The target was the REM-1 domain of protein kinase C-like 2 from Schizosaccharomyces pombe.

Target sequence: NYDTPLTISKISFLLQQLEFKLSVEEQYRKGIEKMAKLYEREHDRRSIAEAEKKYVESAQKITLLKQALKRYHDLHIE

Starting antibody Fv, numbered sequentially along each chain: VH: QVQLVQSGAEVKKPGASVKVSCKASGYSYRLAPMHWVRQAPGQGLEWMGYIIRAVGEIKYNEKFKGKATMTSDTSASTAYMELSSLRSDDTAVYYCARGLSFMSPFHYWGQGTTVTVSS VL: DIVMTQSPSTLSASVGDRVTITCKASQSIDDDLAWYQQKPGKAPKLLISDADYLESGVPSRFSGSGSGTEFTLTISSLQPDDFATYFCQQDETPPLTFGQGTKLEIK

Computed backbone of the complex, before any changes:
Amino acid sequence: NYDTPLTISKISFLLQQLEFKLSVEEQYRKGIEKMAKLYEREHDRRSIAEAEKKYVESAQKITLLKQALKRYHDLHIE
Amino acid sequence: QVQLVQSGAEVKKPGASVKVSCKASGYSYRLAPMHWVRQAPGQGLEWMGYIIRAVGEIKYNEKFKGKATMTSDTSASTAYMELSSLRSDDTAVYYCARGLSFMSPFHYWGQGTTVTVSS
Amino acid sequence: DIVMTQSPSTLSASVGDRVTITCKASQSIDDDLAWYQQKPGKAPKLLISDADYLESGVPSRFSGSGSGTEFTLTISSLQPDDFATYFCQQDETPPLTFGQGTKLEIK
Repeated sequence: NYDTPLTISKISFLLQQLEFKLSVEEQYRKGIEKMAKLYEREHDRRSIAEAEKKYVESAQKITLLKQALKRYHDLHIE
Repeated sequence: QVQLVQSGAEVKKPGASVKVSCKASGYSYRLAPMHWVRQAPGQGLEWMGYIIRAVGEIKYNEKFKGKATMTSDTSASTAYMELSSLRSDDTAVYYCARGLSFMSPFHYWGQGTTVTVSS
Repeated sequence: DIVMTQSPSTLSASVGDRVTITCKASQSIDDDLAWYQQKPGKAPKLLISDADYLESGVPSRFSGSGSGTEFTLTISSLQPDDFATYFCQQDETPPLTFGQGTKLEIK
């Protein structure tokens, strides 16, 4: 179910939302990296393991967001 | 402590390929990237990219896309870098390097593998 | 790409001298800067991370400072073991990039 003017407008809105989410997730991933470095210096193996888990989760989200962005960019532009 | 041991020196003719290995031993994070760094004779250091087998992430420096292919074995204890279509300007020492965490600077370096491409 | 510019390219000094090497980034890298020492035929050795964090086992005569775009490595009293080539490196954003190096030679 679609309408040509609404579909284009809806895709633009979704692209904006996805770009924002990707930006937030990339900053979160960078924060995890900085914290892991600090935990490593303190030899805090439990905190390092938790950071590792969060890193994997964030990496998966970033991959999915990039895939979604590519899909909607292809629809929006040509 | 982490120790990186690389395969031995290689002499190749232009057009050939070469595969350099880097075996990690000792304690390290599953998610620590294995980086590859190039140093041409008398020159500085150039980052080529990294591989993190545990999450399936590979990042290439665009300068080396198509020239280098980075892989690792199933245990992720050995990383490989293959250089294809070798030219004389690929002559260099190739290092593997690893930080303590995801993007930290390089705390551990392999001894280097000299690849010489001669006509 | 973030360009790292080191100066000087070559520095001649004597044992006991205080020397300073500078590194400039083409855009802010916060404190995500490392310093390495490399001797001929050897792999680089990490001296300083995060601009000013002295790595374990590195002599206290080495120190780093700076943030943003300008950074310095200082050796307070040169020892014979310190004659080598020094590289800065940013680890803020891929592609990771190195300065061109500073060769510290005996006068």

All structures and outcomes here are computational predictions rather than measured results.

The first candidate combined VH Phe102 to Lys in CDR-H3 with VL Tyr53 to Asp in CDR-L2, and it ranked worse than the starting design. Phe102 had rested against target Glu33, Ala36 and Tyr55, and Tyr53 against target Arg41. Replacing both rings with charged groups may have sacrificed that packing, but the new complex was too uncertain to interpret.

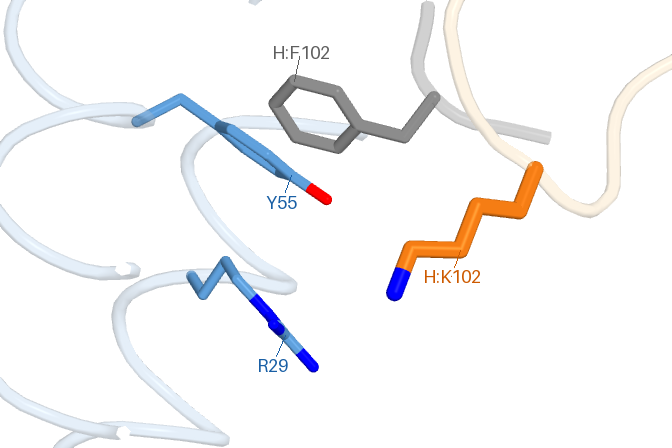
VH Phe102 to Lys near target Arg29 and Tyr55, with the old binder overlaid on the new pose, the old side chain gray, the new one orange and target residues blue. Each close-up shows one of several predicted models, with close polar atoms joined by dashes; some don't hold up in repeat predictions, and the text doesn't count them.

Pairing VH Leu100 to Glu in CDR-H3 with VL Tyr53 to Thr was disfavored by the calculation. Leu100 had lain against target Glu40, so a glutamate there risked bringing like charges together. Without a reliable pose, that repulsion remained an inference, inseparable from the loss of the tyrosine.

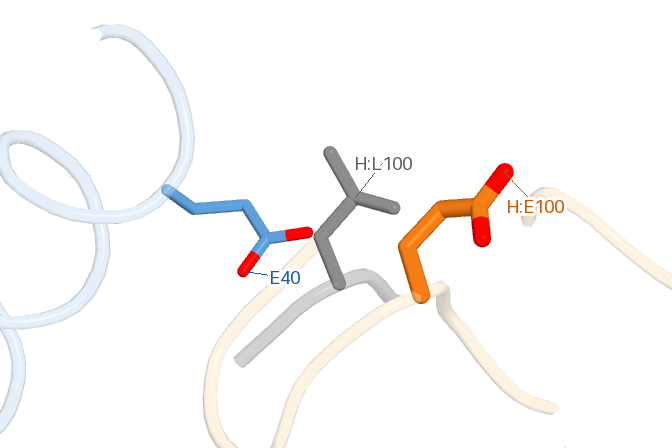
VH Leu100 to Glu beside target Glu40.

Made alone, VL Tyr53 to Val was predicted to bind worse. A tyrosine ring offers a broad face to an arginine such as target Arg41, and a short, branched valine cannot supply the same surface. Although the valine could not be placed with confidence, this single swap showed that the position mattered in its own right.

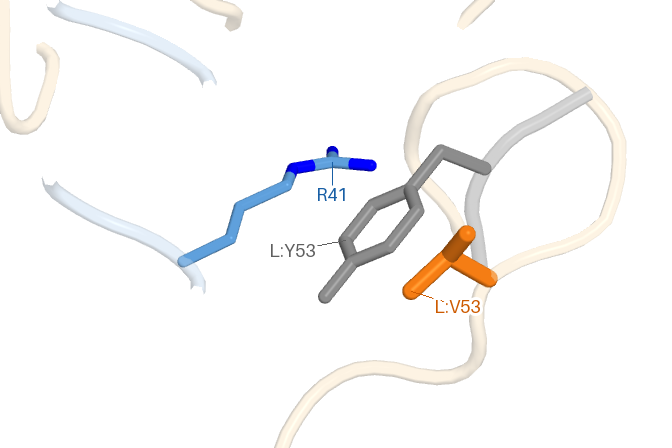
VL Tyr53 to Val beside target Arg41.

Two CDR-H1 swaps, VH Tyr29 to Trp and VH Leu31 to Tyr, left the ranking about the same and were not kept. Tyr29 had contacted target Glu40 and Ile48, while Leu31 had met target Glu52, Tyr55 and Val56. Enlarging both side chains brought no net benefit, and the model did not settle where the new rings lay.

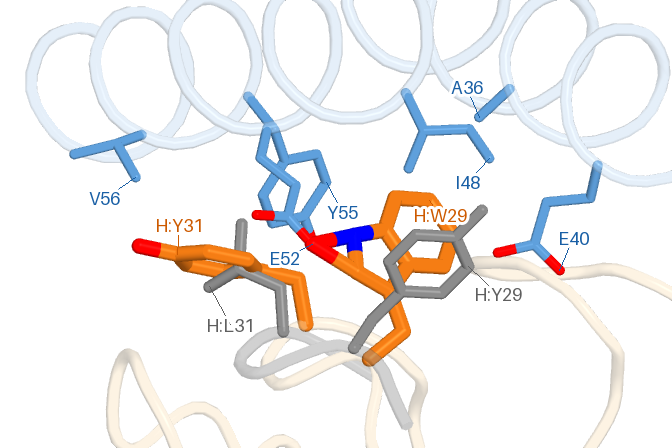
VH Tyr29 to Trp and VH Leu31 to Tyr among target Ala36, Glu40, Ile48, Glu52, Tyr55 and Val56.

A candidate carrying VH Met103 to Phe in CDR-H3 and VL Tyr53 to Thr ranked worse. The flexible methionine that had touched target Glu33 became a rigid ring, and no dependable pose emerged. Losing the tyrosine beside target Arg41 could have accounted for the decline, so the result said little about phenylalanine itself.

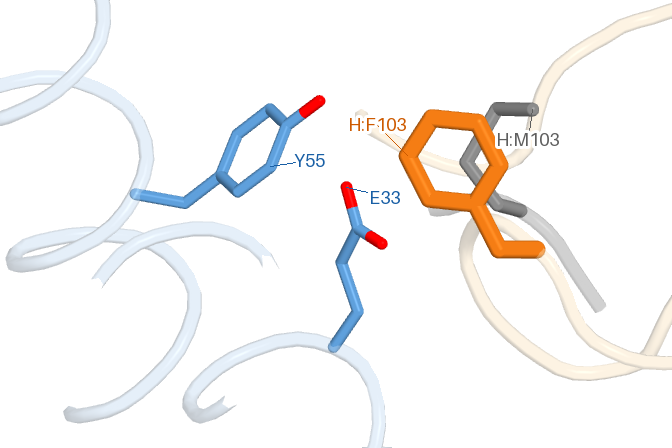
VH Met103 to Phe near target Glu33 and Tyr55.

VL Tyr53 to Trp, together with VL Asp91 to Tyr in CDR-L3, was predicted to bind worse. Asp91 had only grazed target Lys37, but replacing it removed a negative charge near that lysine. Tryptophan kept position 53 aromatic while changing its size and shape. The geometry was unresolved, and either swap could have been responsible.

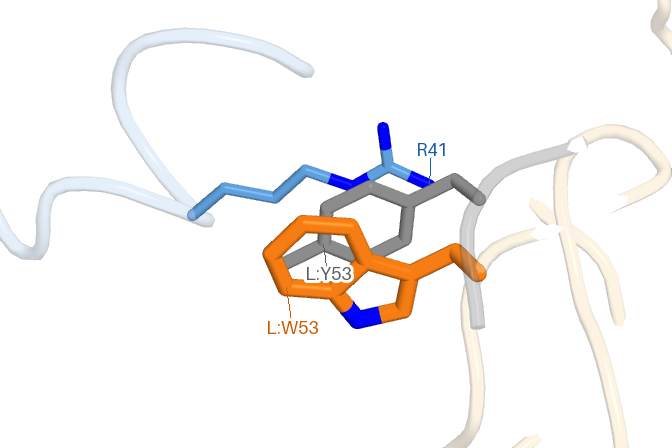
VL Tyr53 to Trp beside target Arg41.

When VH Leu100 to Pro accompanied VL Tyr53 to Val, the calculation disfavored the pair. Proline restricts the backbone and might have disturbed the loop where leucine had met target Glu40. However, there was no trustworthy structure to check, and the valine had already been unfavorable alone.

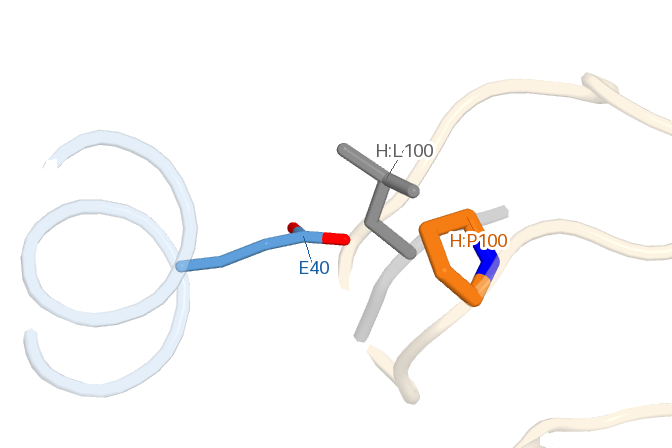
VH Leu100 to Pro beside target Glu40.

The combination of VH Arg30 to Asn in CDR-H1 and VH Phe102 to Asn ranked worse, leaving the starting design as the current lead. Arg30 had made only glancing contact with target Glu52, whereas Phe102 had covered target Glu33, Ala36 and Tyr55. A small polar amide was plausibly a poor substitute for that ring, though the pose was uncertain and neither swap was tested separately.

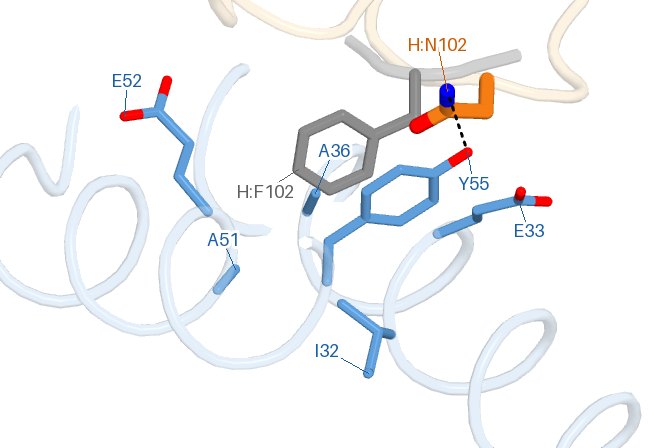
VH Phe102 to Asn among target Ile32, Glu33, Ala36, Ala51, Glu52 and Tyr55.

The combination of VH Met103 to Ser and VH Pro105 to Arg, both in CDR-H3, ranked better and became the current lead. Where methionine had leaned on target Glu33, serine hydrogen-bonded to target Glu40. Proline had scarcely reached target Lys37, but arginine lay along that lysine and formed a salt bridge with Glu40.

Elsewhere, VH Ser101 settled against target Glu40 and the backbones of VH Arg30 and Leu31 gained hydrogen bonds to target Glu52, while VL Ser49 lost its bond to target Arg41. Giving the Glu40 carboxylate both a hydroxyl and a positive partner probably helped, but the credit belonged to the pair.

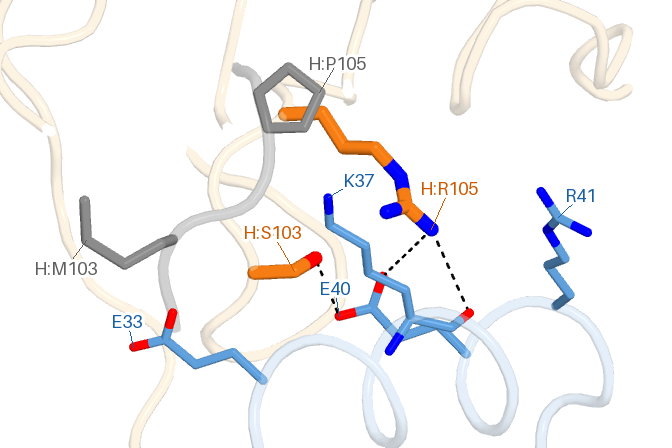
VH Met103 to Ser and VH Pro105 to Arg near target Glu33, Lys37, Glu40 and Arg41.

On this background, VH Ile52 to Val in CDR-H2 made no appreciable difference and was not retained. Isoleucine had brushed target Tyr55, and valine made similarly faint contact with target Arg29 and Tyr55. Trimming a methyl group evidently mattered little at such a loosely engaged position.

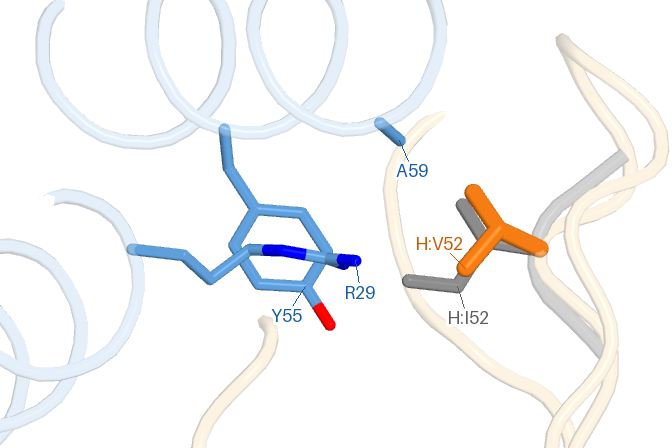
VH Ile52 to Val near target Arg29, Tyr55 and Ala59, with the old binder overlaid on the new pose.

VH Leu31 to Met with VH Arg105 to Glu ranked about level with the current lead, which stayed in place. Methionine preserved the packing against target Tyr55 and Val56 but lost leucine's contacts with target Glu52. Glutamate still lay along target Lys37 and now formed a salt bridge with it, replacing arginine's bridge to target Glu40.

With opposite charges close together on the target helix, VH position 105 apparently could find a partner with either sign. The accompanying swap and several rearranged hydrogen bonds made that reading tentative.

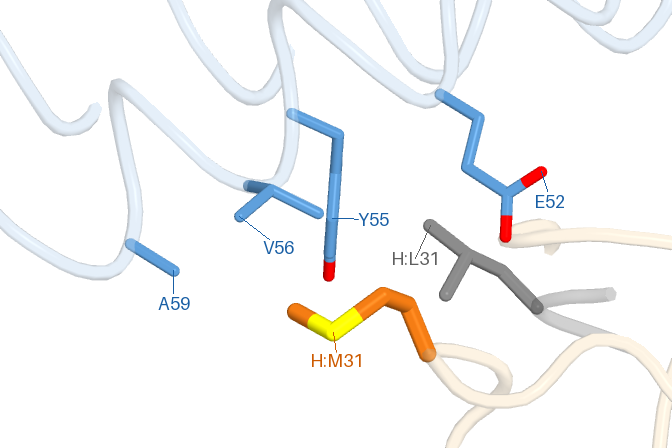
VH Leu31 to Met near target Glu52, Tyr55, Val56 and Ala59.

The single swap VH Arg105 to Tyr was disfavored by the calculation. Tyrosine maintained contact with target Lys37 but could not form the salt bridge to target Glu40. Farther away, VH Arg30 gained a salt bridge to target Glu52, while VH Leu31 lost contacts and VH Tyr27 parted from target Arg45. Taken with the glutamate candidate, this suggested that position 105 benefited from a charge pair beyond packing alone.

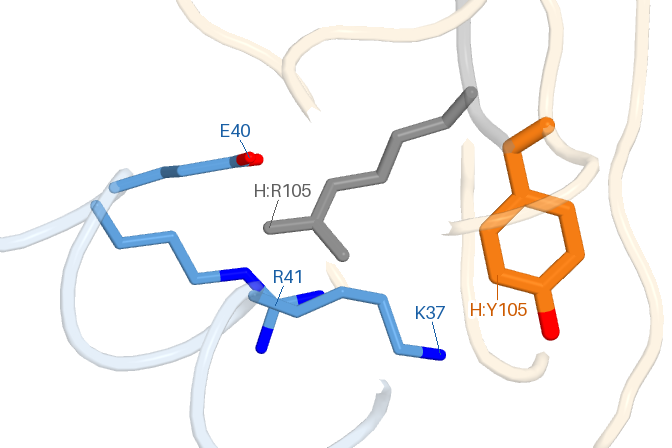
VH Arg105 to Tyr near target Lys37, Glu40 and Arg41.

With VH Leu31 to His in CDR-H1 and VH Ser104 to His in CDR-H3, the next candidate was predicted to bind better, and both swaps were carried forward. His31 stayed against target Glu52 and Val56 but gave up target Tyr55. Ser104 had lacked a steady partner, whereas His104 reached target Glu33, packing against it and forming a hydrogen bond.

VH Phe102 lost its own contact with Glu33, and in CDR-H2, VH Tyr50 gained a hydrogen bond to target Arg29 and VH Val55 met target Ala59. The longer polar side chain at 104 offered a reasonable explanation, although neither histidine was tested alone.

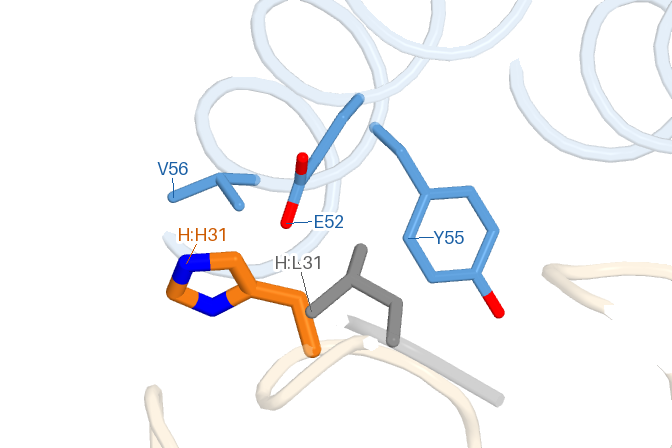
VH Leu31 to His near target Glu52, Tyr55 and Val56.

VH Phe102 to Met ranked slightly better and entered the current lead. Methionine occupied the same site as the ring, against target Ala36, Ala51, Glu52 and Tyr55, and VH Tyr29 gained contact with target Glu52. A flexible nonpolar chain may have fitted the surface around the alanines a little more easily, but its unchanged partners gave no clear explanation.

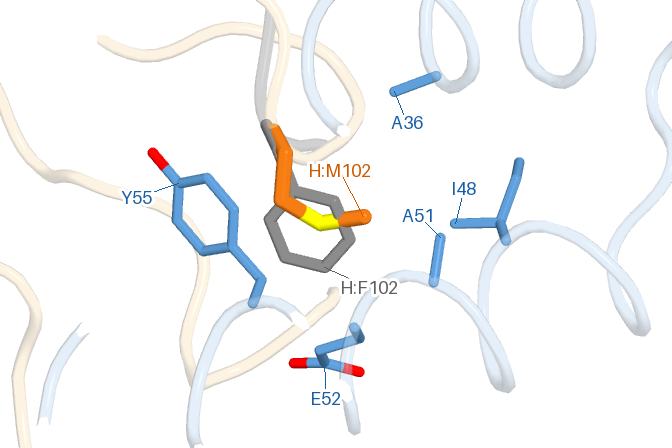
VH Phe102 to Met among target Ala36, Ile48, Ala51, Glu52 and Tyr55.

After VH Tyr29 to Ile, the ranking was essentially unchanged, so the tyrosine stayed. The smaller isoleucine still touched target Glu52 but no longer reached target Ile48. Hydrogen bonds appeared from VH His31 to target Glu52 and from the VH Met102 backbone to target Glu40, while VH Val55 shifted from target Ala59 and Gln60 to Val56. These gains and losses may have balanced.

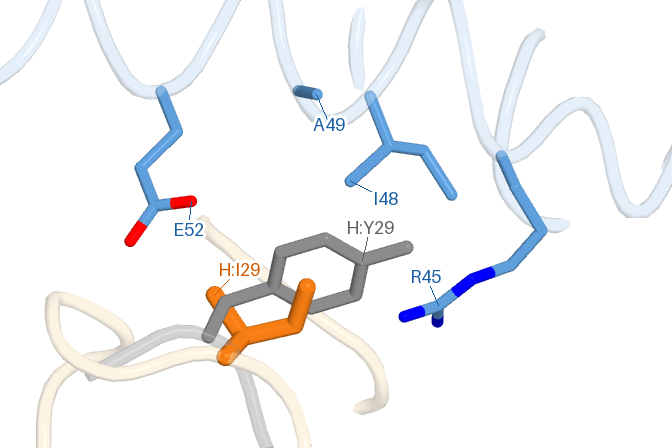
VH Tyr29 to Ile near target Arg45, Ile48, Ala49 and Glu52.

VH Met102 to Phe, combined with VL Thr93 to Gly in CDR-L3, was neither favored nor disfavored and was not adopted. Phenylalanine had the same packing partners as methionine and added a backbone hydrogen bond to target Glu40, amid other gains and losses. Threonine and glycine both only skimmed target Lys30. The tie was consistent with there being little to choose between the two nonpolar residues at 102.

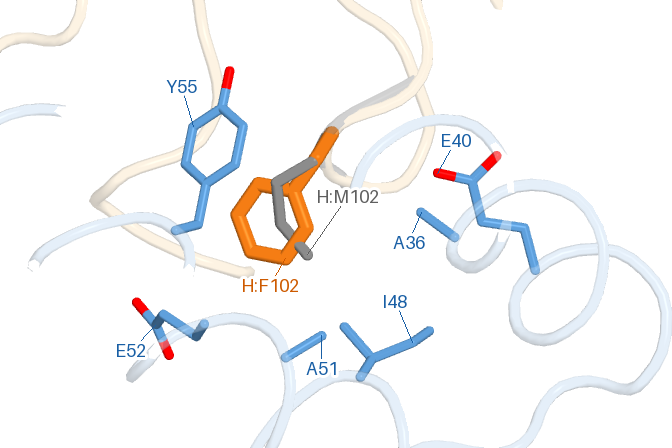
VH Met102 to Phe among target Ala36, Glu40, Ile48, Ala51, Glu52 and Tyr55.

The best design overall carried five swaps, all in VH: Leu31 to His, Phe102 to Met, Met103 to Ser, Ser104 to His and Pro105 to Arg. It ranked far better than the start, and its interface was predicted with moderate confidence.

Final sequence: VH: QVQLVQSGAEVKKPGASVKVSCKASGYSYRHAPMHWVRQAPGQGLEWMGYIIRAVGEIKYNEKFKGKATMTSDTSASTAYMELSSLRSDDTAVYYCARGLSMSHRFHYWGQGTTVTVSS VL: DIVMTQSPSTLSASVGDRVTITCKASQSIDDDLAWYQQKPGKAPKLLISDADYLESGVPSRFSGSGSGTEFTLTISSLQPDDFATYFCQQDETPPLTFGQGTKLEIK

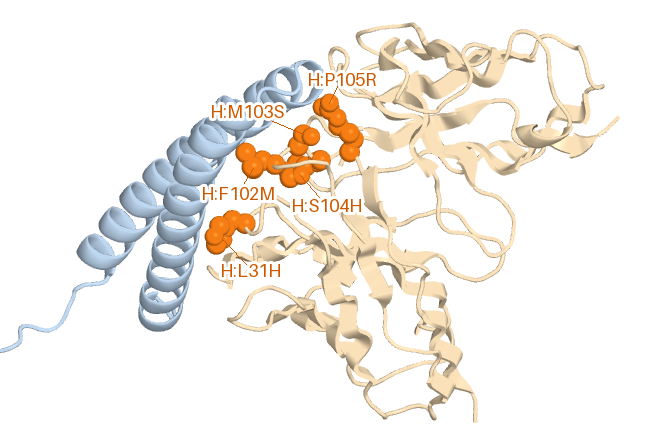
The whole final complex, with the target pale blue, the binder pale orange and the side chains that differ from the start as orange spheres.

Against this target, the predictions favored a CDR-H3 that joined nonpolar packing to polar contacts. VH position 102 suited a sizeable hydrophobic residue, Met or Phe, against target Ala36, Ala51 and Tyr55. Target Glu40 was surrounded by VH Leu100, the hydrogen-bonding Ser101 and Ser103, and the charged Arg105, while VH His104 supplied a polar partner for target Glu33. Glu appeared tolerable at VH 105 when it paired with target Lys37. VH positions 29, 31 and 52 seemed more permissive among the residues tried.

The favored VL surface was acidic, with Asp32, Asp50, Asp91 and Glu92 forming modelled salt bridges along the basic strip of target Lys30, Lys34, Lys37 and Arg41. Beside them, VL Tyr53 rested against target Arg41, and every candidate that replaced it ranked worse.

The clearest changes to avoid were shrinking that tyrosine to valine and exchanging the charge at VH 105 for a neutral ring. On the weaker evidence of paired swaps, the predictions also discouraged Lys or Asn at VH 102 and gave no support to Glu or Pro at VH 100.